The target was a bacterial PqqD family protein, possibly just one domain of it.

Target sequence: MAERTQPNKICRPREDLGIERIEDDLLILDKRNQKVHQLNTTASVIWANIIAGQETDGIVREIVETFDISPEVASQDVTRIVDEFCALGLLENPAEHSNH

Starting nanobody, numbered sequentially like the target: EVQLVESGGGLVQPGGSLRLSCAASGFTSSNNISAWFRQAPGKEREGVSGIISSGGHTYYADSVKGRFTISSDNAKNTVYLQMNSLRPEDTAVYYCARFELGSDSEDIWTGELYWGKGTLVTVSS

Structure prediction before any mutation:
């Protein structure tokens, strides 16, 4: 009966994360789970854009410009890395709909 | 078994100096970050300084830049924090921490941050 609508928005970062920069890498300190995540240059750029409130298309454009790669490759990288952020519990789904 | 053991804490007057040591054992990776954190009474634990084992690249919190120096002795598997020009606001329990780094081929590497027991530094007249 109810159709599942999937959000096209990137989930929001958790607010209880610690962020440190070591050289070109970001370290995300997850005190709740006692984990540290090391982000390489590409993942760090994507994370920074998510923090800045960018949508997927904006992030893809930034990756294309920063790394001089095709939009198709950039789109695949952004999707994969954002999915990894979600799987690691670093991003939360927006509170948008109550029909679920 | 992984161990991090801090030493060198104590009571010092403002303007004084202390050198903290962190001896590590049980780690097998040649590619790691060693770091110092501190927690003052009533505050959250915060990062102070870090050093990457390869290349010796360092990080400092703005509040300690120019006063604190992190260094390592890889032969002894020991990391040091030289703290100069100490101020009362530097009073805290200082914790050594260590994180094994991932390979260059990984976009995101996830690991455990190992902690020492801490050493108390008190800066007071």
């Amino acid at each position: 009966m109810a159709e599942r609508t999937q959000p096209n928005k990137i989930c929001r970062p958790r607010e209880d994360l610690g962020i440190e920069r070591i050289e070109d890498d970001l370290l995300i300190l997850d005190k709740r789970n006692q984990k540290v995540h090391q982000l390489n240059t590409t993942a760090s750029v994507i994370w920074a854009n998510i923090i800045a409130g960018q949508e997927t298309d904006g992030i893809v454009r930034e990756i294309v410009e920063t790394f001089d790669i095709s939009p198709e490759v950039a789109s695949q990288d952004v999707t994969r890395i954002v999915d990894e952020f979600c799987a690691l519990g670093l991003l939360e789904n927006p509170a948008e709909h109550s029909n679920h | 078994e992984v161990q991090l053991v801090e030493s060198g804490g104590g009571l010092v007057q403002p303007g004084g100096s202390l050198r903290l040591s962190c001896a590590a054992s049980g780690f097998t990776s040649s590619n790691n970050i060693s770091a110092w954190f501190r927690q003052a009474p009533g505050k959250e634990r915060e990062g102070v300084s870090g050093i990457i084992s390869s290349g010796g690249h360092t990080y400092y919190a703005d509040s300690v830049k120019g006063r604190f120096t992190i260094s390592s002795d890889n032969a002894k598997n020991t990391v040091y924090l030289q703290m100069n020009s100490l101020r009362p606001e530097d009073t805290a329990v200082y914790y050594c921490a260590r994180f094994e780094l991932g390979s260059d081929s990984e976009d995101i590497w996830t690991g455990e941050l190992y902690w020492g027991k801490g050493t108390l530094v008190t800066v007071s007249s």

All structures and binding effects here were predicted by computation, not measured in experiments.

## Candidate 1

Tyr59Glu+Ile108Thr+Leu113Ile changed nanobody residues that touched, respectively, the target's Glu20 and Ile22, its helical Glu84, Phe85 and Leu88, and its Val36. The mutations probably made little difference to predicted binding, so the starting design remained the parent sequence. Thr108 left target Phe85 but hydrogen-bonded to Glu84, while Ile113 spread along the Val36 strand, perhaps balancing the losses.

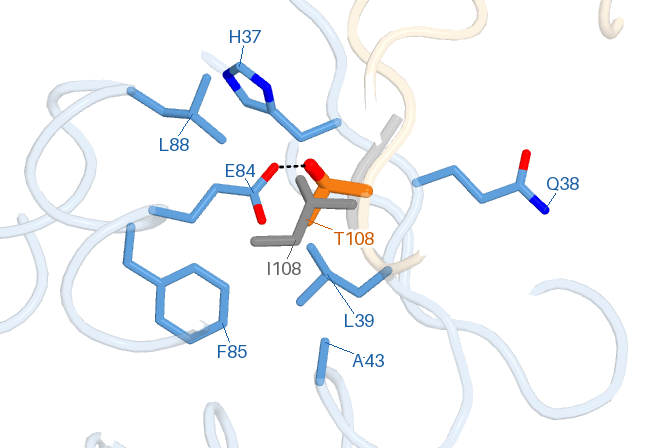
Ile108Thr near target Glu84, Phe85 and Leu88, with the old side chain gray, the new one orange and target residues blue. In every panel, a dashed line is a polar contact in that particular model; the description keeps to bonds found in a majority of the models.

## Candidate 2

In Ile33Met+Thr110Ser+Gly111Met, Ile33 had rested on target Ile22 and Leu27, Thr110 on Lys35 and His37, and Gly111 had paired backbones with Val36. As far as predicted binding went, this was detrimental. Met111 added packing on target Val36, but Met33 lost contact and Ser110 kept only a hydrogen bond to His37, suggesting a net loss of hydrophobic fit.

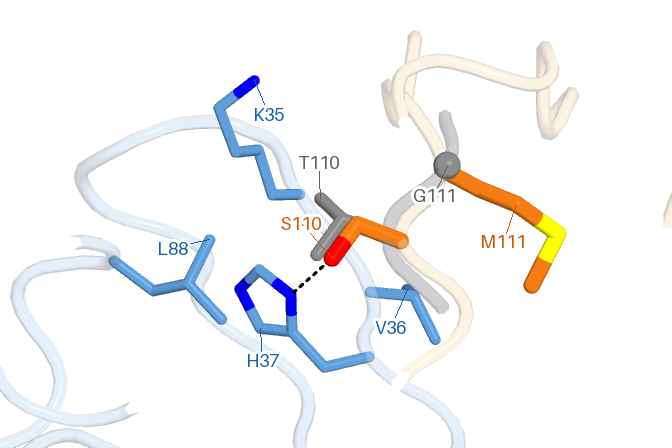
Thr110Ser and Gly111Met beside target Lys35, Val36 and His37.

## Candidate 3

His57Lys+Asp104Gly+Thr110Pro+Glu112Pro replaced hydrogen-bond partners of target Glu23 (His57) and His37 (Thr110), plus two residues with little contact. For this variant, predicted binding persisted about unchanged, and the parent sequence stayed. Both bonds vanished, as did the backbone pairing with target Val36, so the contacts did not explain the tolerance.

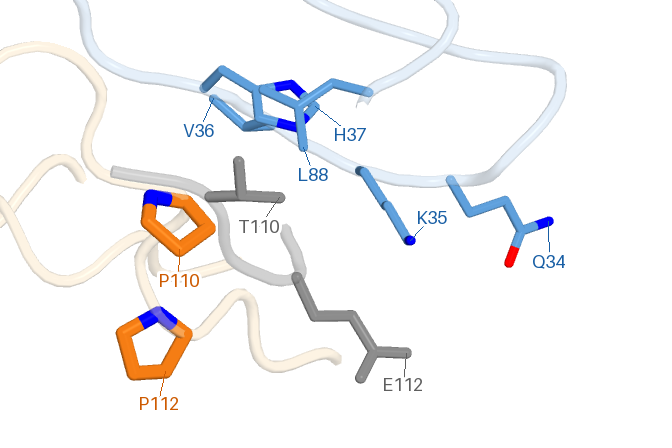
Thr110Pro and Glu112Pro along target Gln34 to His37.

## Candidate 4

Asp107Ile+Ile108Asn+Glu112His altered CDR3, where Asp107 engaged target Asn40, Arg80 and Ile81, Ile108 lay against the helix, and Glu112 grazed Gln34. Think of it as a large predicted downgrade. No reliable binding geometry emerged, plausibly because a salt bridge and a hydrophobic anchor were removed together.

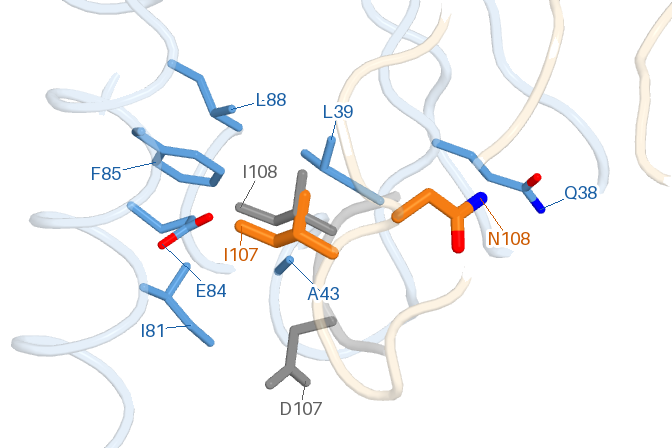
Asp107Ile and Ile108Asn near target Ile81, Glu84 and Phe85.

## Candidate 5

Tyr59Asn+Leu101His+Asp107Ile changed the residues contacting target Glu20 and Ile22, Gln38, and Asn40 and Arg80, respectively. The model said it weakened the interface. His101 still touched target Gln38 and Ile107 still paired with the Asn40 backbone, but the Arg80 salt bridge and Tyr59's packing were gone, and either could have mattered.

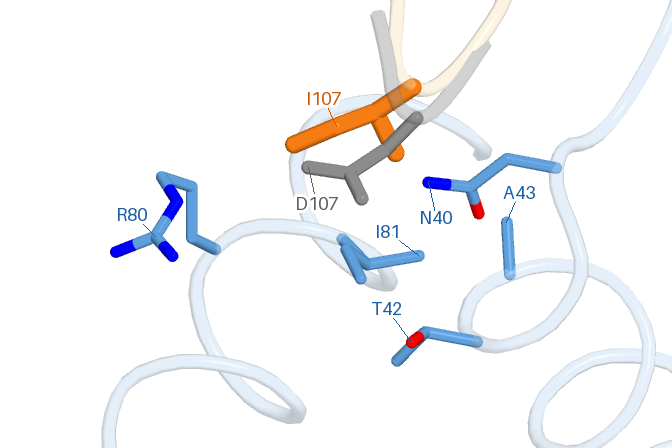
Asp107Ile near target Asn40, Arg80 and Ile81.

## Candidate 6

In Gly55Asn+His57Lys+Gly111Ser, Gly55 had no lasting contact, His57 hydrogen-bonded to target Glu23, and Gly111 paired with Val36. The combination probably improved predicted binding, and it became the parent sequence. Ser111 kept the pairing, while Lys57 formed a salt bridge with target Glu23, which Tyr59 now also reached. Charge complementarity may have helped, although Lys57 had made no such bridge in candidate 3.

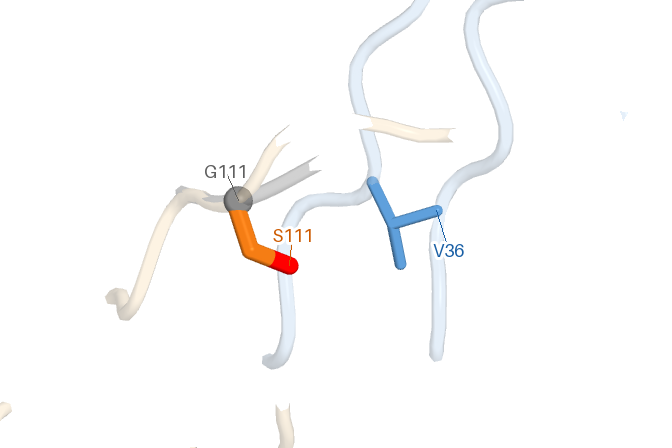
Gly111Ser beside target Val36.

## Candidate 7

Tyr59Glu+Asp107Thr+Thr110Asn+Leu113Ser changed contacts with target Ile22 and Glu23, Arg80, Lys35 and His37, and the patch around Leu29 and Val36, respectively. For predicted binding, it was strongly detrimental. The nanobody shifted, Ser113 lost contact, Thr107 missed target Arg80, and Glu59 approached the like-charged Glu20. Lost packing and repulsion probably added up.

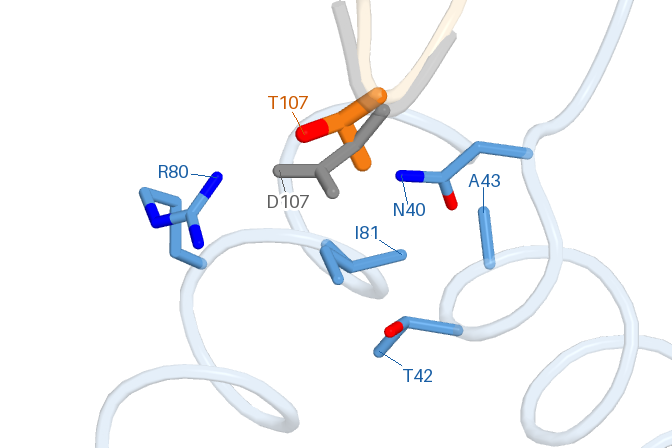
Asp107Thr near target Asn40, Arg80 and Ile81.

## Candidate 8

Leu101Thr+Asp107His+Ile108Met+Thr110Val replaced a residue brushing target Ile22 and Gln38, the Arg80 partner, the helix anchor and the His37 partner. For this variant, predicted binding deteriorated sharply. The model could not place the nanobody confidently, so the cause was unclear, though positions 107 and 108 had also changed together in candidate 4.

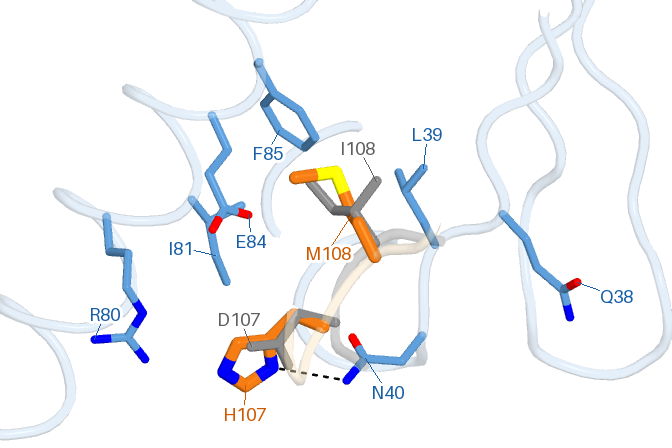
Asp107His and Ile108Met near target Asn40, Arg80 and Phe85.

## Candidate 9

Gly102Gln+Trp109His+Ser111Phe involved three residues bonded through their backbones, the first two to target Gln38 and the last to Val36. Think of it as a downgrade in predicted binding. His109 and Phe111 kept their pairing, but Gln102 traded target Gln38 for Lys35, and Tyr59 lost its bond to Glu23. The added bulk may have disturbed how the loop sat.

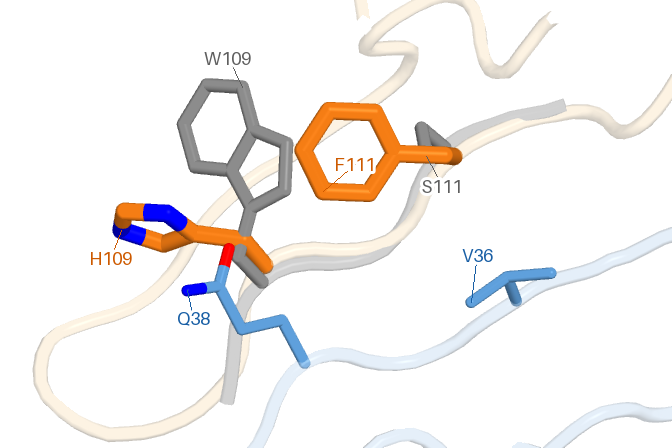
Ser111Phe and Trp109His beside target Val36 and Gln38.

## Candidate 10

In Ile33Asp+Phe99Thr+Ile108Phe, Ile33 had grazed target Ile22, Phe99 covered Leu27 and Val36, and Ile108 met the helix. The model said the interface weakened greatly. Phe108 reached further, to target Leu39 and Ile81, but Asp33 made no steady contact and Thr99 only skimmed Val36. Uncovering the hydrophobic sheet plausibly outweighed any gain.

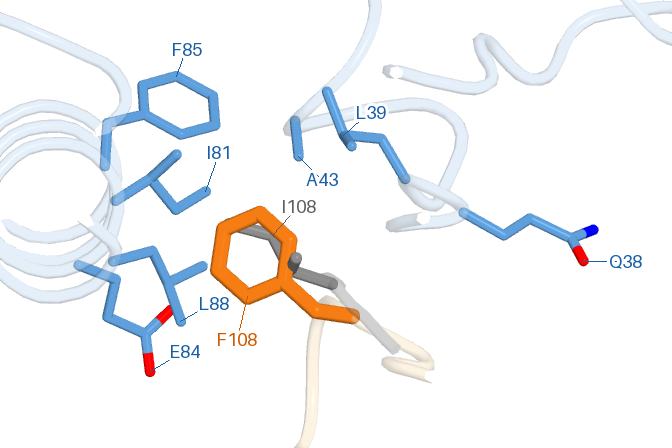
Ile108Phe among target Leu39, Ile81, Glu84, Phe85 and Leu88.

## Candidate 11

Phe99Tyr+Ile108Lys+Leu113Phe changed three hydrophobic residues, which sat on target Leu27 and Val36, on the helix, and around Gln34 to Val36. It probably impaired predicted binding severely. No dependable complex was obtained. A charge against target Phe85 and Leu88 was one suspect, and crowding on the sheet another.

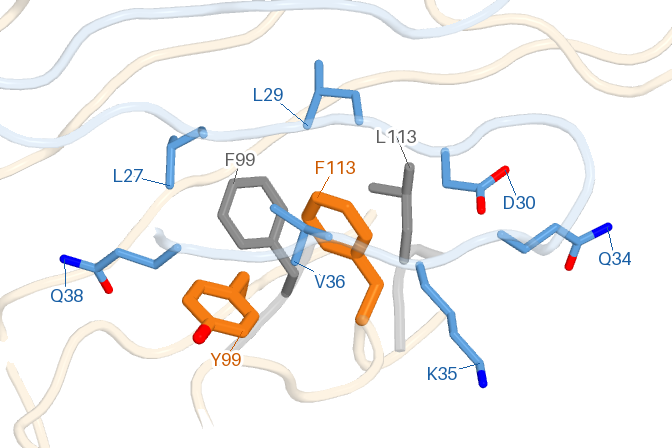
Leu113Phe and Phe99Tyr near target Leu27, Leu29 and Val36.

## Candidate 12

Phe99Tyr+Trp109Asn+Ser111Met changed the residue covering target Leu27 and Val36, plus those paired with Gln38 and Val36. Where predicted binding was concerned, it was very detrimental. Both backbone pairings survived, but Tyr99 left target Leu27 and framework Phe37 left Leu29, suggesting that pairing alone could not replace hydrophobic packing.

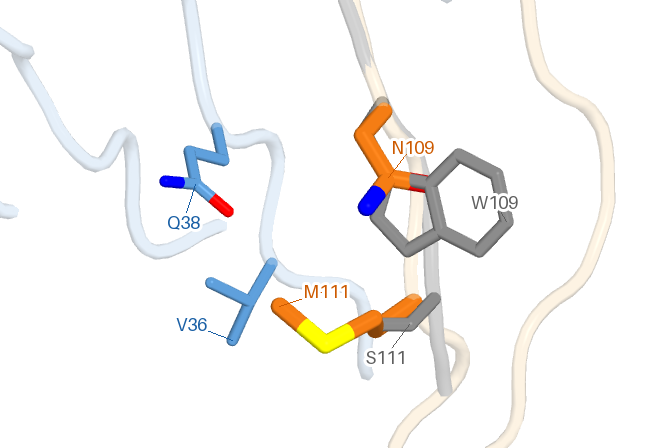
Ser111Met and Trp109Asn beside target Val36 and Gln38.

## Candidate 13

In Leu101Val+Thr110Ser+Ser111Gln+Leu113Ile, Leu101 had made only light contact, while the others lined the target strand from Gln34 to His37. For this variant, binding was predicted to deteriorate. Gln111 added packing on target Val36, but Ile113 lost Leu29 and Gln34, Ser110 lost Lys35, and Lys57 and Tyr59 released Glu23. The cost was probably spread across these losses.

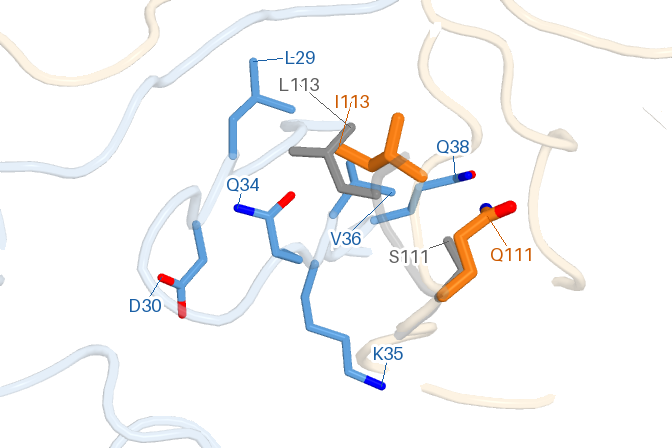
Leu113Ile and Ser111Gln near target Leu29, Gln34 and Val36.

## Candidate 14

In Tyr59Trp+Phe99Val+Glu106Tyr, the old residues had touched target Ile22 and Glu23, Leu27 and Val36, and, faintly, Asn40. Think of this as a predicted step down in binding. Tyr106 stayed peripheral, Trp59 kept only target Ile22, and Val99 only Val36, presumably being too short to span both hydrophobic residues.

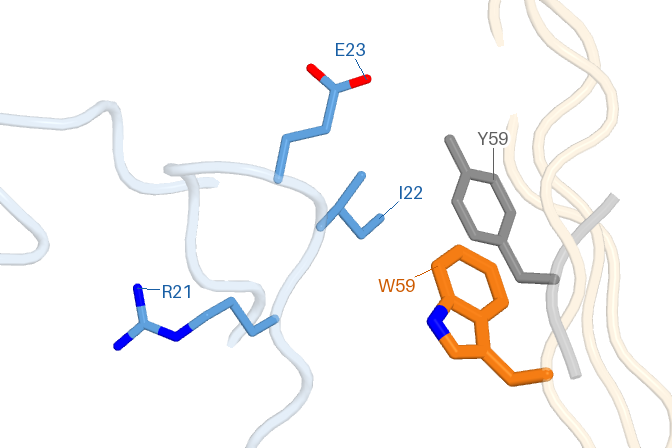
Tyr59Trp beside target Arg21, Ile22 and Glu23.

## Candidate 15

Tyr59Ile+Trp109Leu+Ser111His+Glu112Trp replaced partners of target Glu23, Gln38, Val36 and Lys35, the last through a salt bridge. The model said it weakened the interface considerably. Backbone pairing held, but Ile59 lost target Glu23 and Trp112 merely leaned on Lys35. Losing those polar interactions may have hurt, as may the bulk at 111.

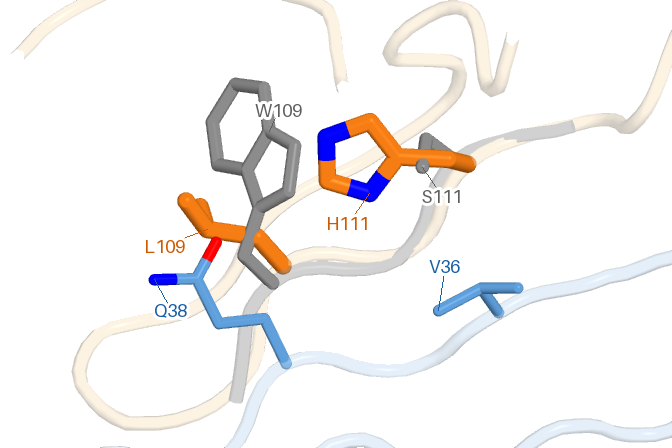
Trp109Leu and Ser111His beside target Gln38 and Val36.

## Candidate 16

In Gly102Ser+Asp107Ser+Trp109Phe, positions 102 and 109 had backbone bonds to target Gln38, while Asp107 engaged Asn40, Arg80 and Ile81. The mutations probably improved predicted binding, and all entered the parent sequence. Their backbone bonds persisted, and Ser107 hydrogen-bonded to target Arg80, so the salt bridge appeared dispensable. The contacts did not reveal what drove the gain.

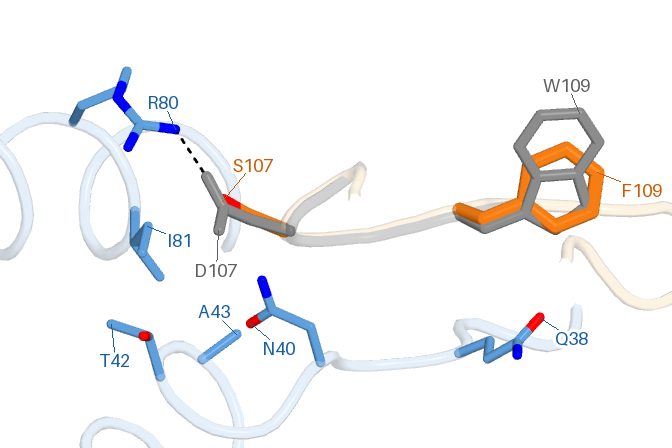
Asp107Ser and Trp109Phe near target Gln38, Asn40 and Arg80.

## Candidate 17

Tyr59Leu+Ser107Phe+Ser111Gly+Leu113Phe changed residues hydrogen-bonded to target Glu23, Arg80, Val36 and Gln34, respectively. As far as predicted binding went, it was highly detrimental. Phe107 packed broadly, reaching target Asp77, but only the Val36 bond survived of those four, and Phe99 left Leu27. The new aromatic rings may have pried CDR3 out of position.

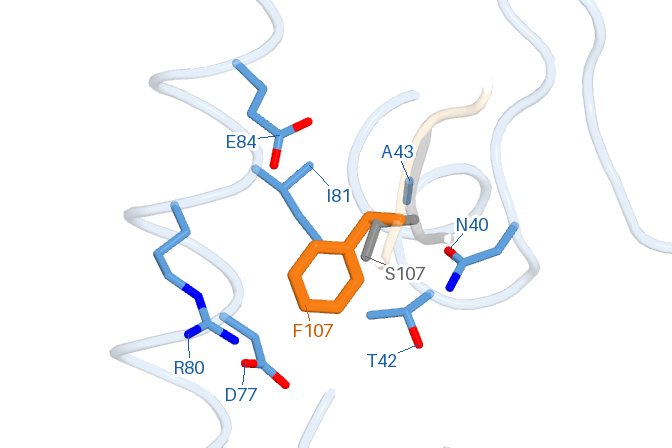
Ser107Phe near target Asn40, Asp77, Arg80 and Ile81.

## Candidate 18

In Ser34Met+Ser54Arg+Ser105Gly+Glu106Ala, the first two residues had no steady target contact and the others only brushed target Asn40. For this variant, predicted binding improved, and all four mutations were kept. Arg54 in CDR2 formed a salt bridge with target Glu23. That was the likeliest explanation, since the other three gained no contacts, but it was never tested alone.

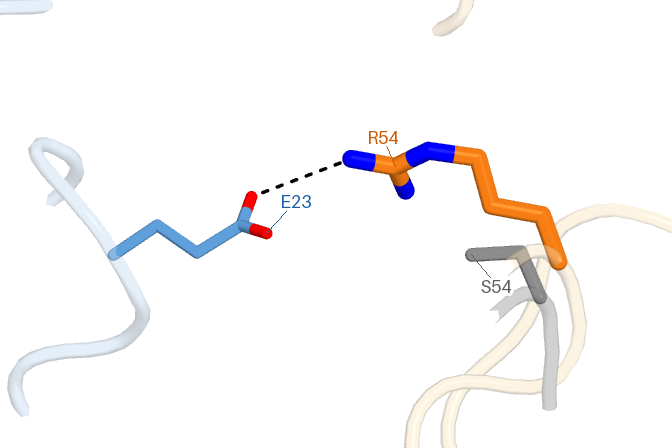
Ser54Arg beside target Glu23.

## What the predictions favored

The best design combined the mutations of candidates 6, 16 and 18, and was predicted to bind far better than the starting nanobody, with a confidently modelled interface.

Final sequence: EVQLVESGGGLVQPGGSLRLSCAASGFTSSNNIMAWFRQAPGKEREGVSGIISRNGKTYYADSVKGRFTISSDNAKNTVYLQMNSLRPEDTAVYYCARFELSSDGASIFTSELYWGKGTLVTVSS

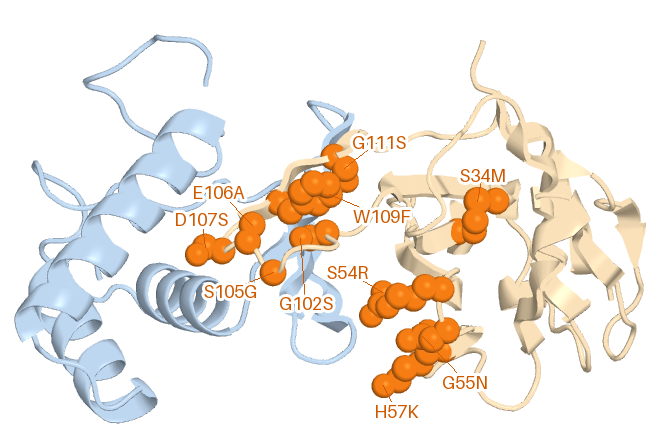
The final complex, with the target pale blue, the nanobody pale orange and mutated side chains as orange spheres.

The predictions favored a CDR3 that paired backbones with the target, placing nanobody residues 107, 109, 111 and 113 against target Asn40, Gln38, Val36 and Gln34. Within it, they preferred serine or aspartate at 107, phenylalanine or tryptophan at 109, and glycine or serine at 111. Thr110 and Glu112 complemented target His37 and Lys35, though prolines were tolerated there once.

Hydrophobic packing supported this pairing. Nanobody Phe99 covered target Leu27 and Val36, Leu113 lay along Gln34 to Val36, Phe37 met Leu29, and Ile33, Ile52 and Tyr59 surrounded Ile22. Against the target helix at Glu84 and Phe85, position 108 suited a compact, branched side chain, isoleucine or threonine. Near target Glu23, the predictions favored positive charge and hydrogen-bond donors, finally supplied by Arg54, Asn55 and Tyr59.

The changes to avoid were replacing Phe99, putting large side chains at 107 or 111, and putting anything unbranched at the beta carbon at 108. Every candidate carrying one of these was predicted to bind worse, although mutations always came in groups, so each individual assignment remained an inference.